The binder covers a largely basic surface of helices and loops on a sulfotransferase family 2 domain-containing protein from Ideonella, where lysines and arginines surround a few aromatic and aliphatic side chains.

Target sequence: MAVYSKKHNFLFLASPQTGSKAINKTLIEQLEGEQIPKADVRKNGKVVANKHHTTIKMLLNSKLLTQEEVKQAFKFVGVRNPYDLLVSRYMKLRGRFAASGEKANWAQKNEALATRVTMANEMTFPEWLKEVHSEFLSGERTFKGPMLYLEGVDHVIRFEKLQEGFDEAMQRIGVPGKIEVAQFNVTTERVDSGKKRDFREFYDASSIELVQKLYAPVIERFGYQFDQA

Starting minibinder, 79 residues: MSEELESVLRELASDHSDYIDAMTADGEGVPSDDEYRKVLNYILDDIVERHGVSPETTKETRDGINNGDDPEEVLDKFQ

Co-folded model of the target and the binder:
């Protein structure tokens, strides 16, 4: 969810699986941040602004914020190493939605989710990575990836240094003192895999090249390297 | 709000959030309203069956889902 504060003049965007939930909670509880939108924005029965993962473009097109309000706000968003993020996605599908657990029963009734769960459980990570990106690799669809959230922002918070990135954002907003942000999501993700596994163990040469090609705008802008955590 | 209903709403919100994360990959489309509503109903059906929750306990929640309410907003409404 996006969090806006008119008082403190900031806009935070919640990119998927980048620690945004902890930051959102902190901004709402301690900095008078308000979730925006408070509910999915619908037009003709179609969701045009997603409450959970709102972009600047969605906020403008839905007229939830004006161009001037967005221009004046300090805009920030989480970013994560794409090599790590993709393994995290793969492992979540294999563990969280597995059909063998009680929590997986409803997931099998949704055809699109059930297909994604089946693919992740039946494929190796390199096979899965190629399959889920196949339309982008073929050129049938244009890949934007994390850039959907990163375009037009003033600051990024690195998932790998969440507290430091948050402290820098607070300094730029002019918030005095120190505000602690919980880091529980990273630890839980590693434990839920049943092993402490480095994301590098999942890749082969072709899968590294795939991510370098598709995620180049993020990798190059933020200096993410496969050989660096 | 009863403890049973609060537990249902928290689990509903958690499972729905996980669905959104799984379906919202970079460069992929956002699910339709009809798809969101169907998934919320599937999750609620699963919770009710596994925990033996009565239909009366969840009636307002199901009516809200069918009217397009978000689970987290429903939880906030009953705080």
């Amino acid at each position: 969810m996006a969090v806006y504060s008119k008082k403190h003049n900031f806009l935070f965007l919640a990119s998927p699986q980048t620690g945004s939930k902890a930051i959102n909670k902190t901004l709402i509880e301690q900095l008078e941040g308000e979730q925006i939108p408070k509910a999915d924005v619908r037009k003709n029965g179609k969701v045009v602004a997603n409450k959970h993962h709102t972009t600047i473009k969605m906020l403008l097109n839905s007229k939830l914020l004006t161009q001037e309000e967005v221009k004046q706000a300090f805009k920030f968003v989480g970013v994560r190493n794409p090599y790590d993020l993709l393994v995290s996605r793969y492992m979540k599908l294999r563990g969280r939605f597995a059909a063998s657990g009680e929590k997986a029963n409803w997931a099998q009734k949704n055809e699109a989710l059930a297909t994604r769960v089946t693919m992740a459980n039946e494929m190796t990570f390199p096979e899965w990575l190629k399959e889920v990106h196949s339309e982008f690799l073929s050129g049938e669809r244009t890949f934007k990836g994390p850039m959907l959230y990163l375009e037009g922002v003033d600051h990024v918070i690195r998932f790998e240094k969440l507290q430091e990135g948050f402290d820098e954002a607070m300094q730029r907003i002019g918030v005095p003192g120190k505000i602690e942000v919980a880091q529980f999501n990273v630890t839980t993700e590693r434990v839920d895999s049943g092993k402490k596994r480095d994301f590098r163990e999942f890749y082969d040469a072709s899968s590294i090249e795939l991510v370098q090609k598709l995620y180049a705008p993020v990798i190059e802008r933020f200096g993410y390297q496969f050989d660096q955590a | 709000m009863s403890e049973e209903l609060e537990s249902v709403l928290r689990e509903l919100a958690s499972d729905h959030s996980d669905y959104i994360d799984a379906m919202t990959a970079d460069g992929e489309g956002v699910p339709s309203d009809d798809e969101y509503r169907k998934v919320l109903n599937y999750i609620l059906d699963d919770i009710v069956e596994r925990h033996g929750v009565s239909p009366e306990t969840t009636k307002e929640t199901r009516d809200g889902i069918n009217n397009g309410d978000d689970p987290e907003e429903v939880l906030d409404k009953f705080q």

Binder helix 1 lies against target K21, K92, R96 and F97, and joins helix 2 around target W106. All structures and outcomes come from predicting and rating complexes, not from measurement. Each variant is made from, and compared with, the baseline, meaning the best design so far.

## Variant 1: D18A/D46P

The D18A/D46P variant is dropped, with weaker binding predicted and no reliable placement on the target. Alanine removes the helix 1 carboxylate that pairs with target K92 and R96, while proline may distort helix 2 where it meets target W106. Either could be responsible.

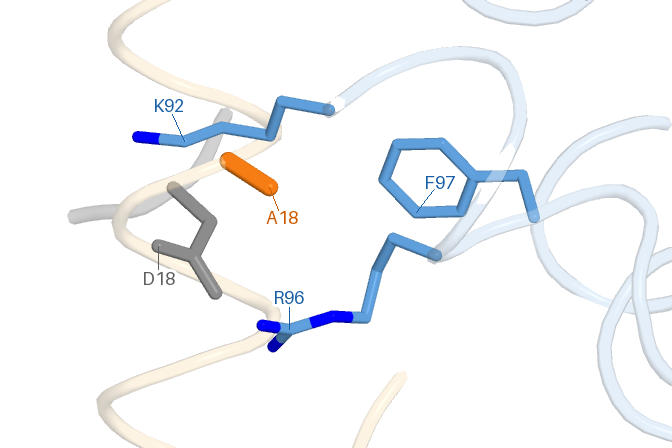
D18A beside target K92, R96 and F97, with the old side chain gray, the new one orange and target residues blue. Only one of the repeated predictions is pictured each time, with dashes for its possible hydrogen bonds; a bond that most other predictions lack is treated as absent in the text.

## Variant 2: D46T

D46T alone is likely a setback. Binder D46 rests against target W106, and with threonine there the complex cannot be modelled confidently. The starting interface may have little margin for change at this point on helix 2.

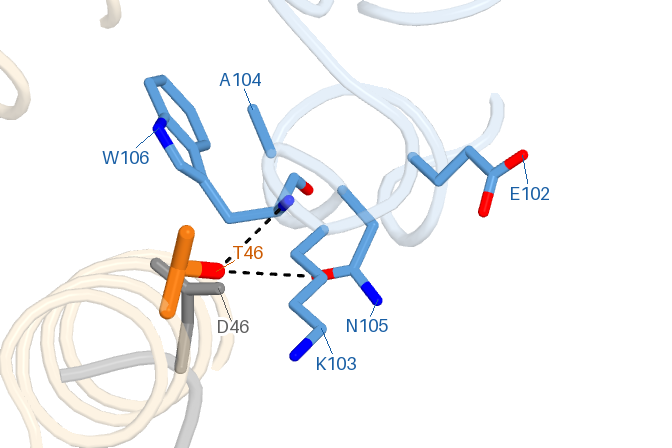
D46T beside target residues E102 through W106.

## Variant 3: D18V/Y42K

Against the baseline, D18V/Y42K is predicted to make a poorer binder, and its docking becomes uncertain. Valine cannot keep the salt bridges to target K92 and R96. In helix 2, lysine replaces a ring lying against target W106 and K109, possibly repelling the latter. The two effects cannot be separated.

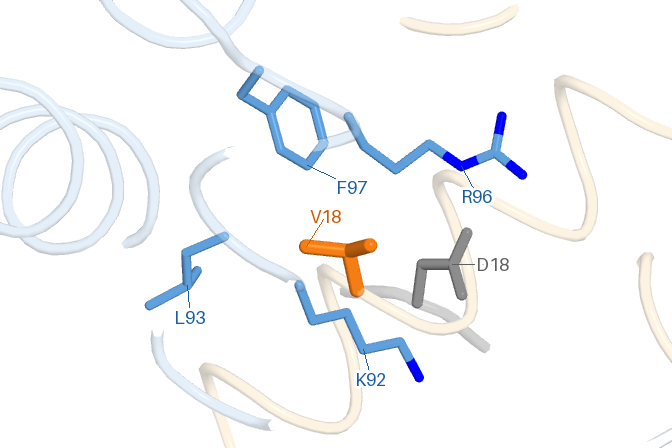
D18V with target K92, L93, R96 and F97.

## Variant 4: D21A

With D21A, predicted binding is diminished. Binder D21 reaches from helix 1 to both K21 and K92 of the target, and the alanine variant finds no convincing position. An acid is probably needed to balance these neighbouring positive charges.

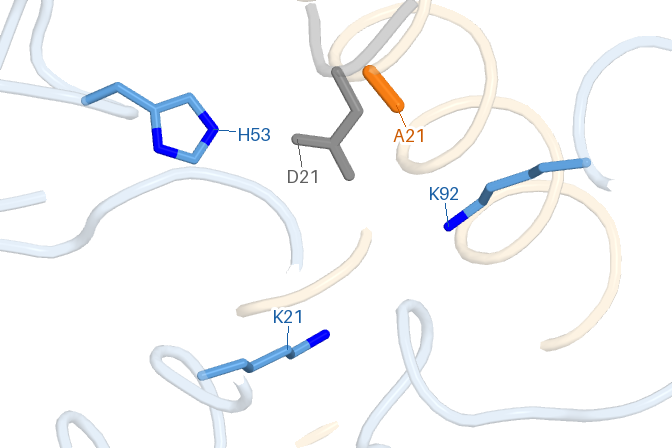
D21A with target K21, H53 and K92.

## Variant 5: P31L

The P31L variant is a keeper, predicted to bind better, and becomes the baseline. This loop proline has no lasting target contact, and leucine only grazes target D40 and R42, but the whole binder shifts. Binder M23 gains packing against target A112, and binder Y36 a hydrogen bond to target D40. Binder S14, V30 and V39 release target R96, N50 and W106, respectively. Removing proline may help by letting the loop settle differently.

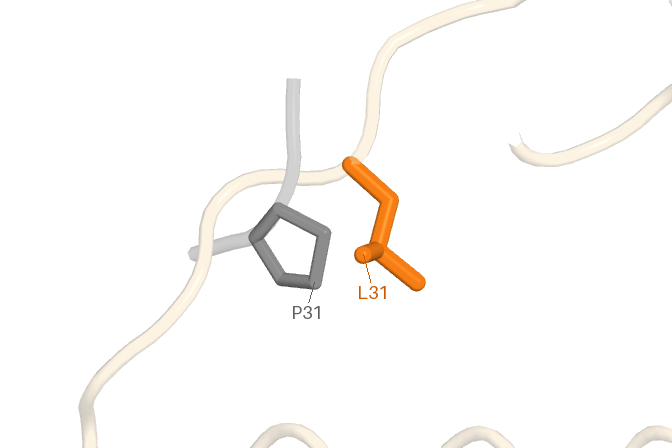
P31L, with no target residue near enough to draw.

## Variant 6: V39N

V39N is likely an improvement and is carried forward with P31L. In the shifted complex, this helix 2 valine leans on target N110. Asparagine hydrogen-bonds to N110 instead and packs against target W106, so an amide appears to suit this partly polar spot. Binder D15 also gains a hydrogen bond to W106, although binder Y19 leaves target L113 and binder Y36 loses its bond to target D40.

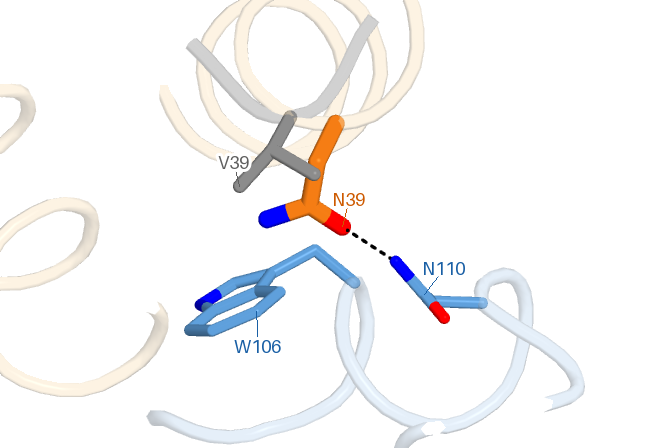
V39N with target W106 and N110.

## Variant 7: A22L

A22L is predicted to leave a poorer binder than the baseline. The helix 1 alanine sits against target F97, whereas leucine reaches target K92, L93, R96 and L113, and binder D18 loses its own contact with F97. The added bulk may disturb a close fit.

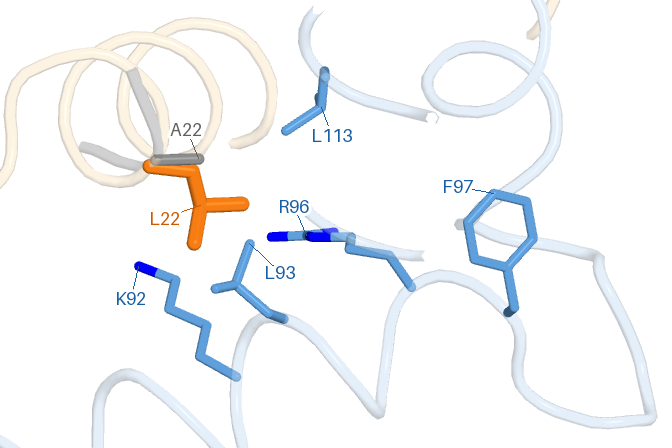
A22L among target K92, L93, R96, F97 and L113.

## Variant 8: D70I

D70I diminishes modelled binding. The loop aspartate only brushes target A39, and isoleucine holds no consistent contact. Elsewhere, backbone hydrogen bonds form to target K21 and K25, while that from binder A25 to target R89 disappears. Losing an acid near a basic surface may matter, but the local contacts explain little.

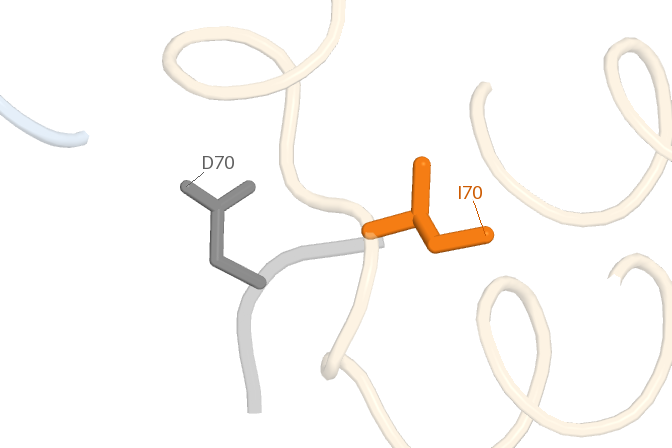
D70I, with the old binder laid onto the new pose and no target residue within drawing range.

## Variant 9: S32W/Q79R

The S32W/Q79R variant is set aside, as it is expected to bind worse. Binder S32 skims target R42, while tryptophan lies against target G45 and K46. Its loop gains a backbone hydrogen bond to target V47, but binder T24 and G29 lose their bonds to target H53 and N50. At the binder's C-terminus, arginine gives up glutamine's faint contacts. The loop rearrangement may be a poor trade, though neither substitution is isolated.

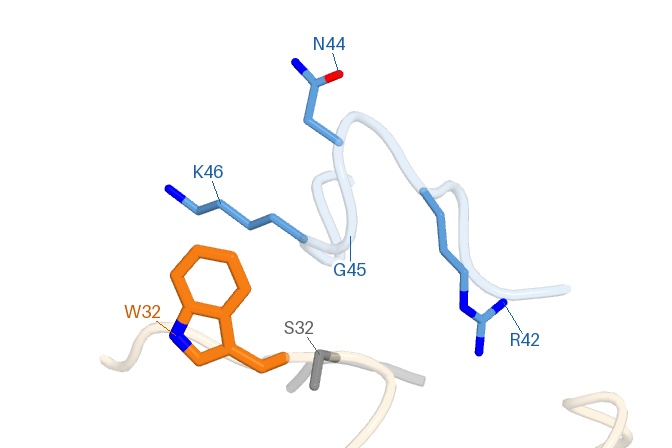
S32W with target R42, N44, G45 and K46.

## Variant 10: Q79S

Q79S is likely a large setback. The terminal glutamine lightly touches target M1, Q35 and K51, and serine just reaches target K25. Binder G29 loses its hydrogen bond to target N50, and binder D33 approaches the like-charged target D40. These distant changes may contribute, since the weak terminal contacts hardly explain so large a loss.

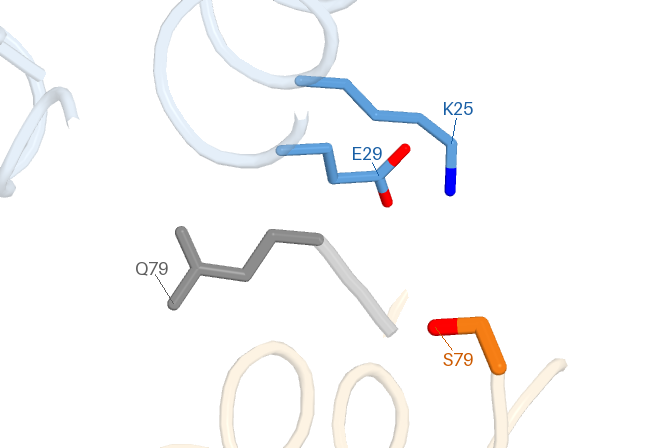
Q79S near target K25 and E29, with the old binder laid onto the new pose.

## Variant 11: A22R/A25I

Against the baseline, A22R/A25I is predicted to give a far poorer binder, with no dependable bound arrangement. Binder A22 meets target F97, while binder A25, in the following loop, nestles against target R89 and hydrogen-bonds to it through the backbone. Both replacements could crowd the site, and arginine adds positive charge to an already basic patch.

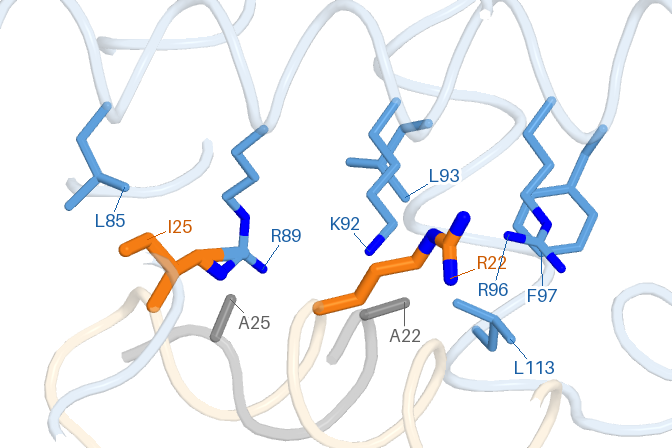
A22R/A25I amid target residues including R89, K92, R96 and F97.

## Variant 12: A22F

With A22F, computed binding is diminished. Phenylalanine keeps alanine's contact with target F97, adds target R89, K92 and L93, and makes a backbone hydrogen bond to target R116. As with leucine, wider contact brings no benefit, which suggests that a small side chain fits best.

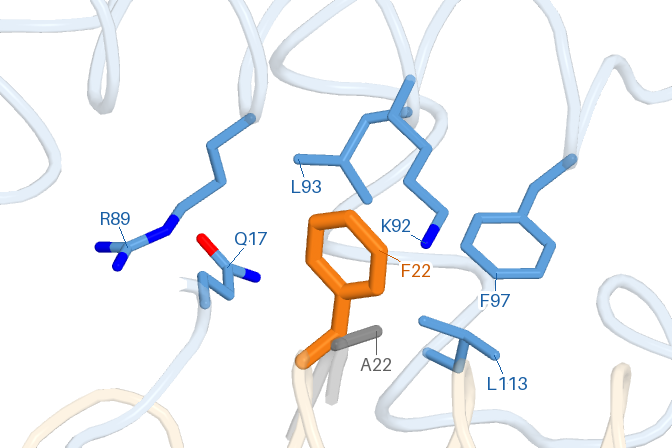
A22F with target Q17, R89, K92, L93, F97 and L113.

## Variant 13: G27V

The G27V variant is dropped, with much weaker binding predicted. The loop glycine's backbone hydrogen-bonds to target Y149, whereas valine makes no stable contact. Hydrogen bonds from binder D15 to target W106 and binder G29 to target N50 also go. The loop may need a shape or close approach that only glycine allows.

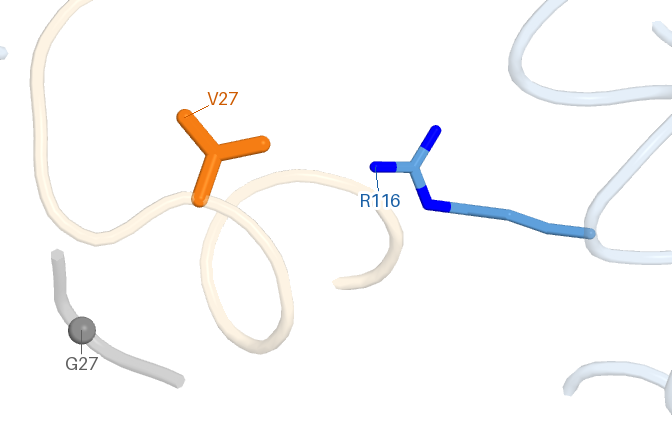
G27V near target R116, with the old binder laid onto the new pose.

## Variant 14: Y36K/Y42L

Y36K/Y42L is likely an improvement, and both helix 2 substitutions join the baseline. Binder Y36 has only glancing contact with target D40 and H52, while lysine forms a salt bridge with D40. Leucine preserves the packing of binder Y42 against target K109 and N110. Binder Y19 regains target L113, though binder N39 leaves target W106 and binder D33 nears target D40. The new charge pair is a plausible cause, but neither substitution is tested alone.

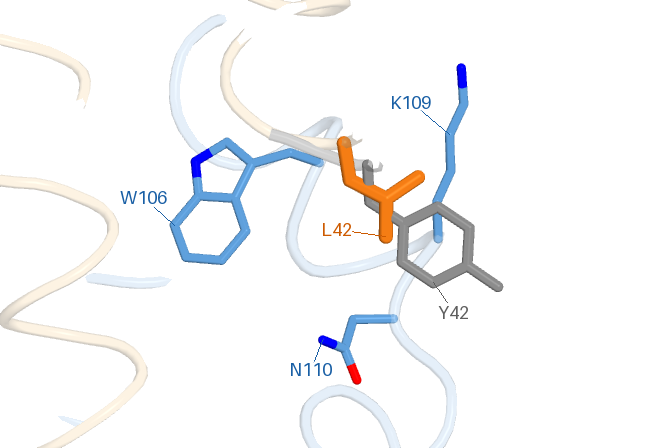
Y42L with target W106, K109 and N110.

## Variant 15: D46T/R50N

D46T/R50N is predicted to leave binding about unchanged, so the baseline stays. Threonine maintains the helix 2 contact with target W106, while asparagine loosens the hold that binder R50 has on target E102. Binder D18 gains a salt bridge to target K103 as binder D15 loses one to target R96. The contrast with D46T in variant 2 may reflect a sturdier baseline or compensation by R50N.

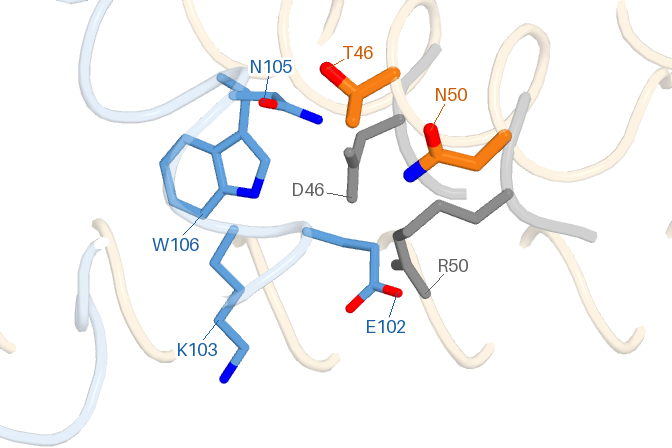
D46T/R50N with target E102, K103, N105 and W106.

## Variant 16: E28W/D70V

E28W/D70V diminishes predicted binding. Tryptophan retains the packing of binder E28 against target L148 but forfeits its salt bridge to target R141. Binder D70, which in this baseline touches target A39 and pairs with target K51, loses both as valine. Binder E72 also loses its salt bridge to K51. Lost charge pairing in either loop could account for the result.

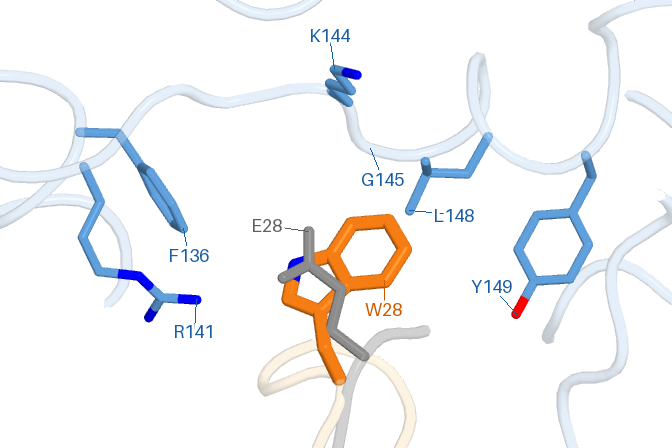
E28W with target residues including R141, L148 and Y149.

## Variant 17: G27N

The G27N variant is discarded, as it is expected to bind far worse. It replaces the glycine whose backbone bonds to target Y149, and no trustworthy complex emerges. Polar asparagine and nonpolar valine both fare badly, pointing to space or backbone geometry as the constraint.

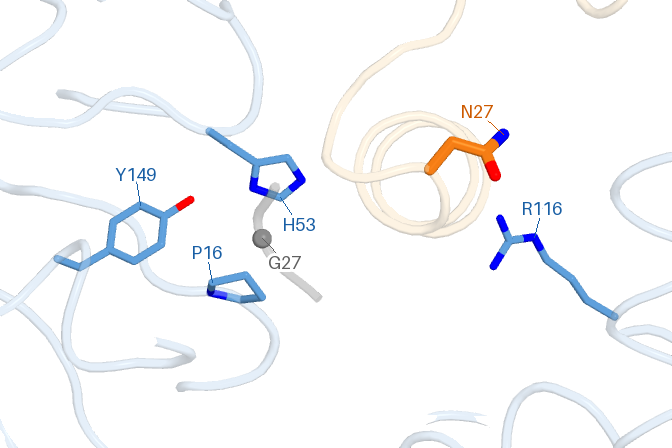
G27N near target P16, H53, R116 and Y149, with the variant laid onto the earlier design's pose.

## The resulting design

The best design is P31L/Y36K/V39N/Y42L, which has a confidently modelled interface and is predicted to bind far better than the start.

Final sequence: MSEELESVLRELASDHSDYIDAMTADGEGVLSDDEKRKNLNLILDDIVERHGVSPETTKETRDGINNGDDPEEVLDKFQ

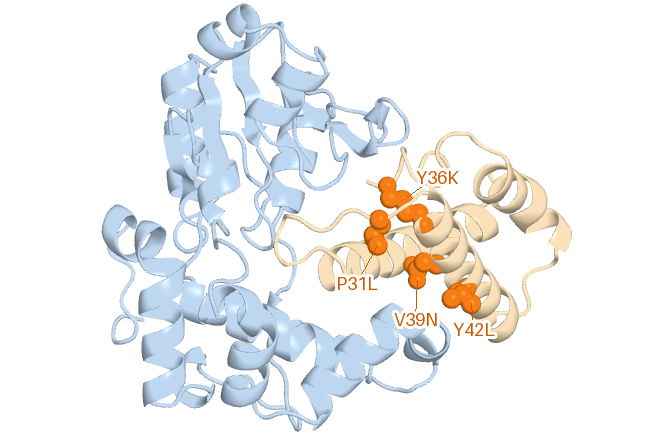
The final complex, with the target pale blue, the binder pale orange and side chains that differ from the start as orange spheres.

## What the target wants

The predictions favor an acidic helix 1, with binder D15, D18 and D21 facing target K21, K92 and R96. Nonpolar packing accompanies these charges: binder Y19 and I43 lie against target W106, binder M23 against target A112, L113 and R116, and a small binder A22 against target F97. In the loops, they favor leucine over proline at binder position 31, glycine at 27 beside target Y149, and acids at 28 and 70 for target R141 and K51. On helix 2, they favor an amide at 39 for target N110, and the combination of lysine at 36 for target D40 with leucine at 42 against target K109 and N110.

They argue against removing the interface acids, enlarging binder A22, replacing binder G27, or assuming that a lightly engaged residue such as binder Q79 is free to change.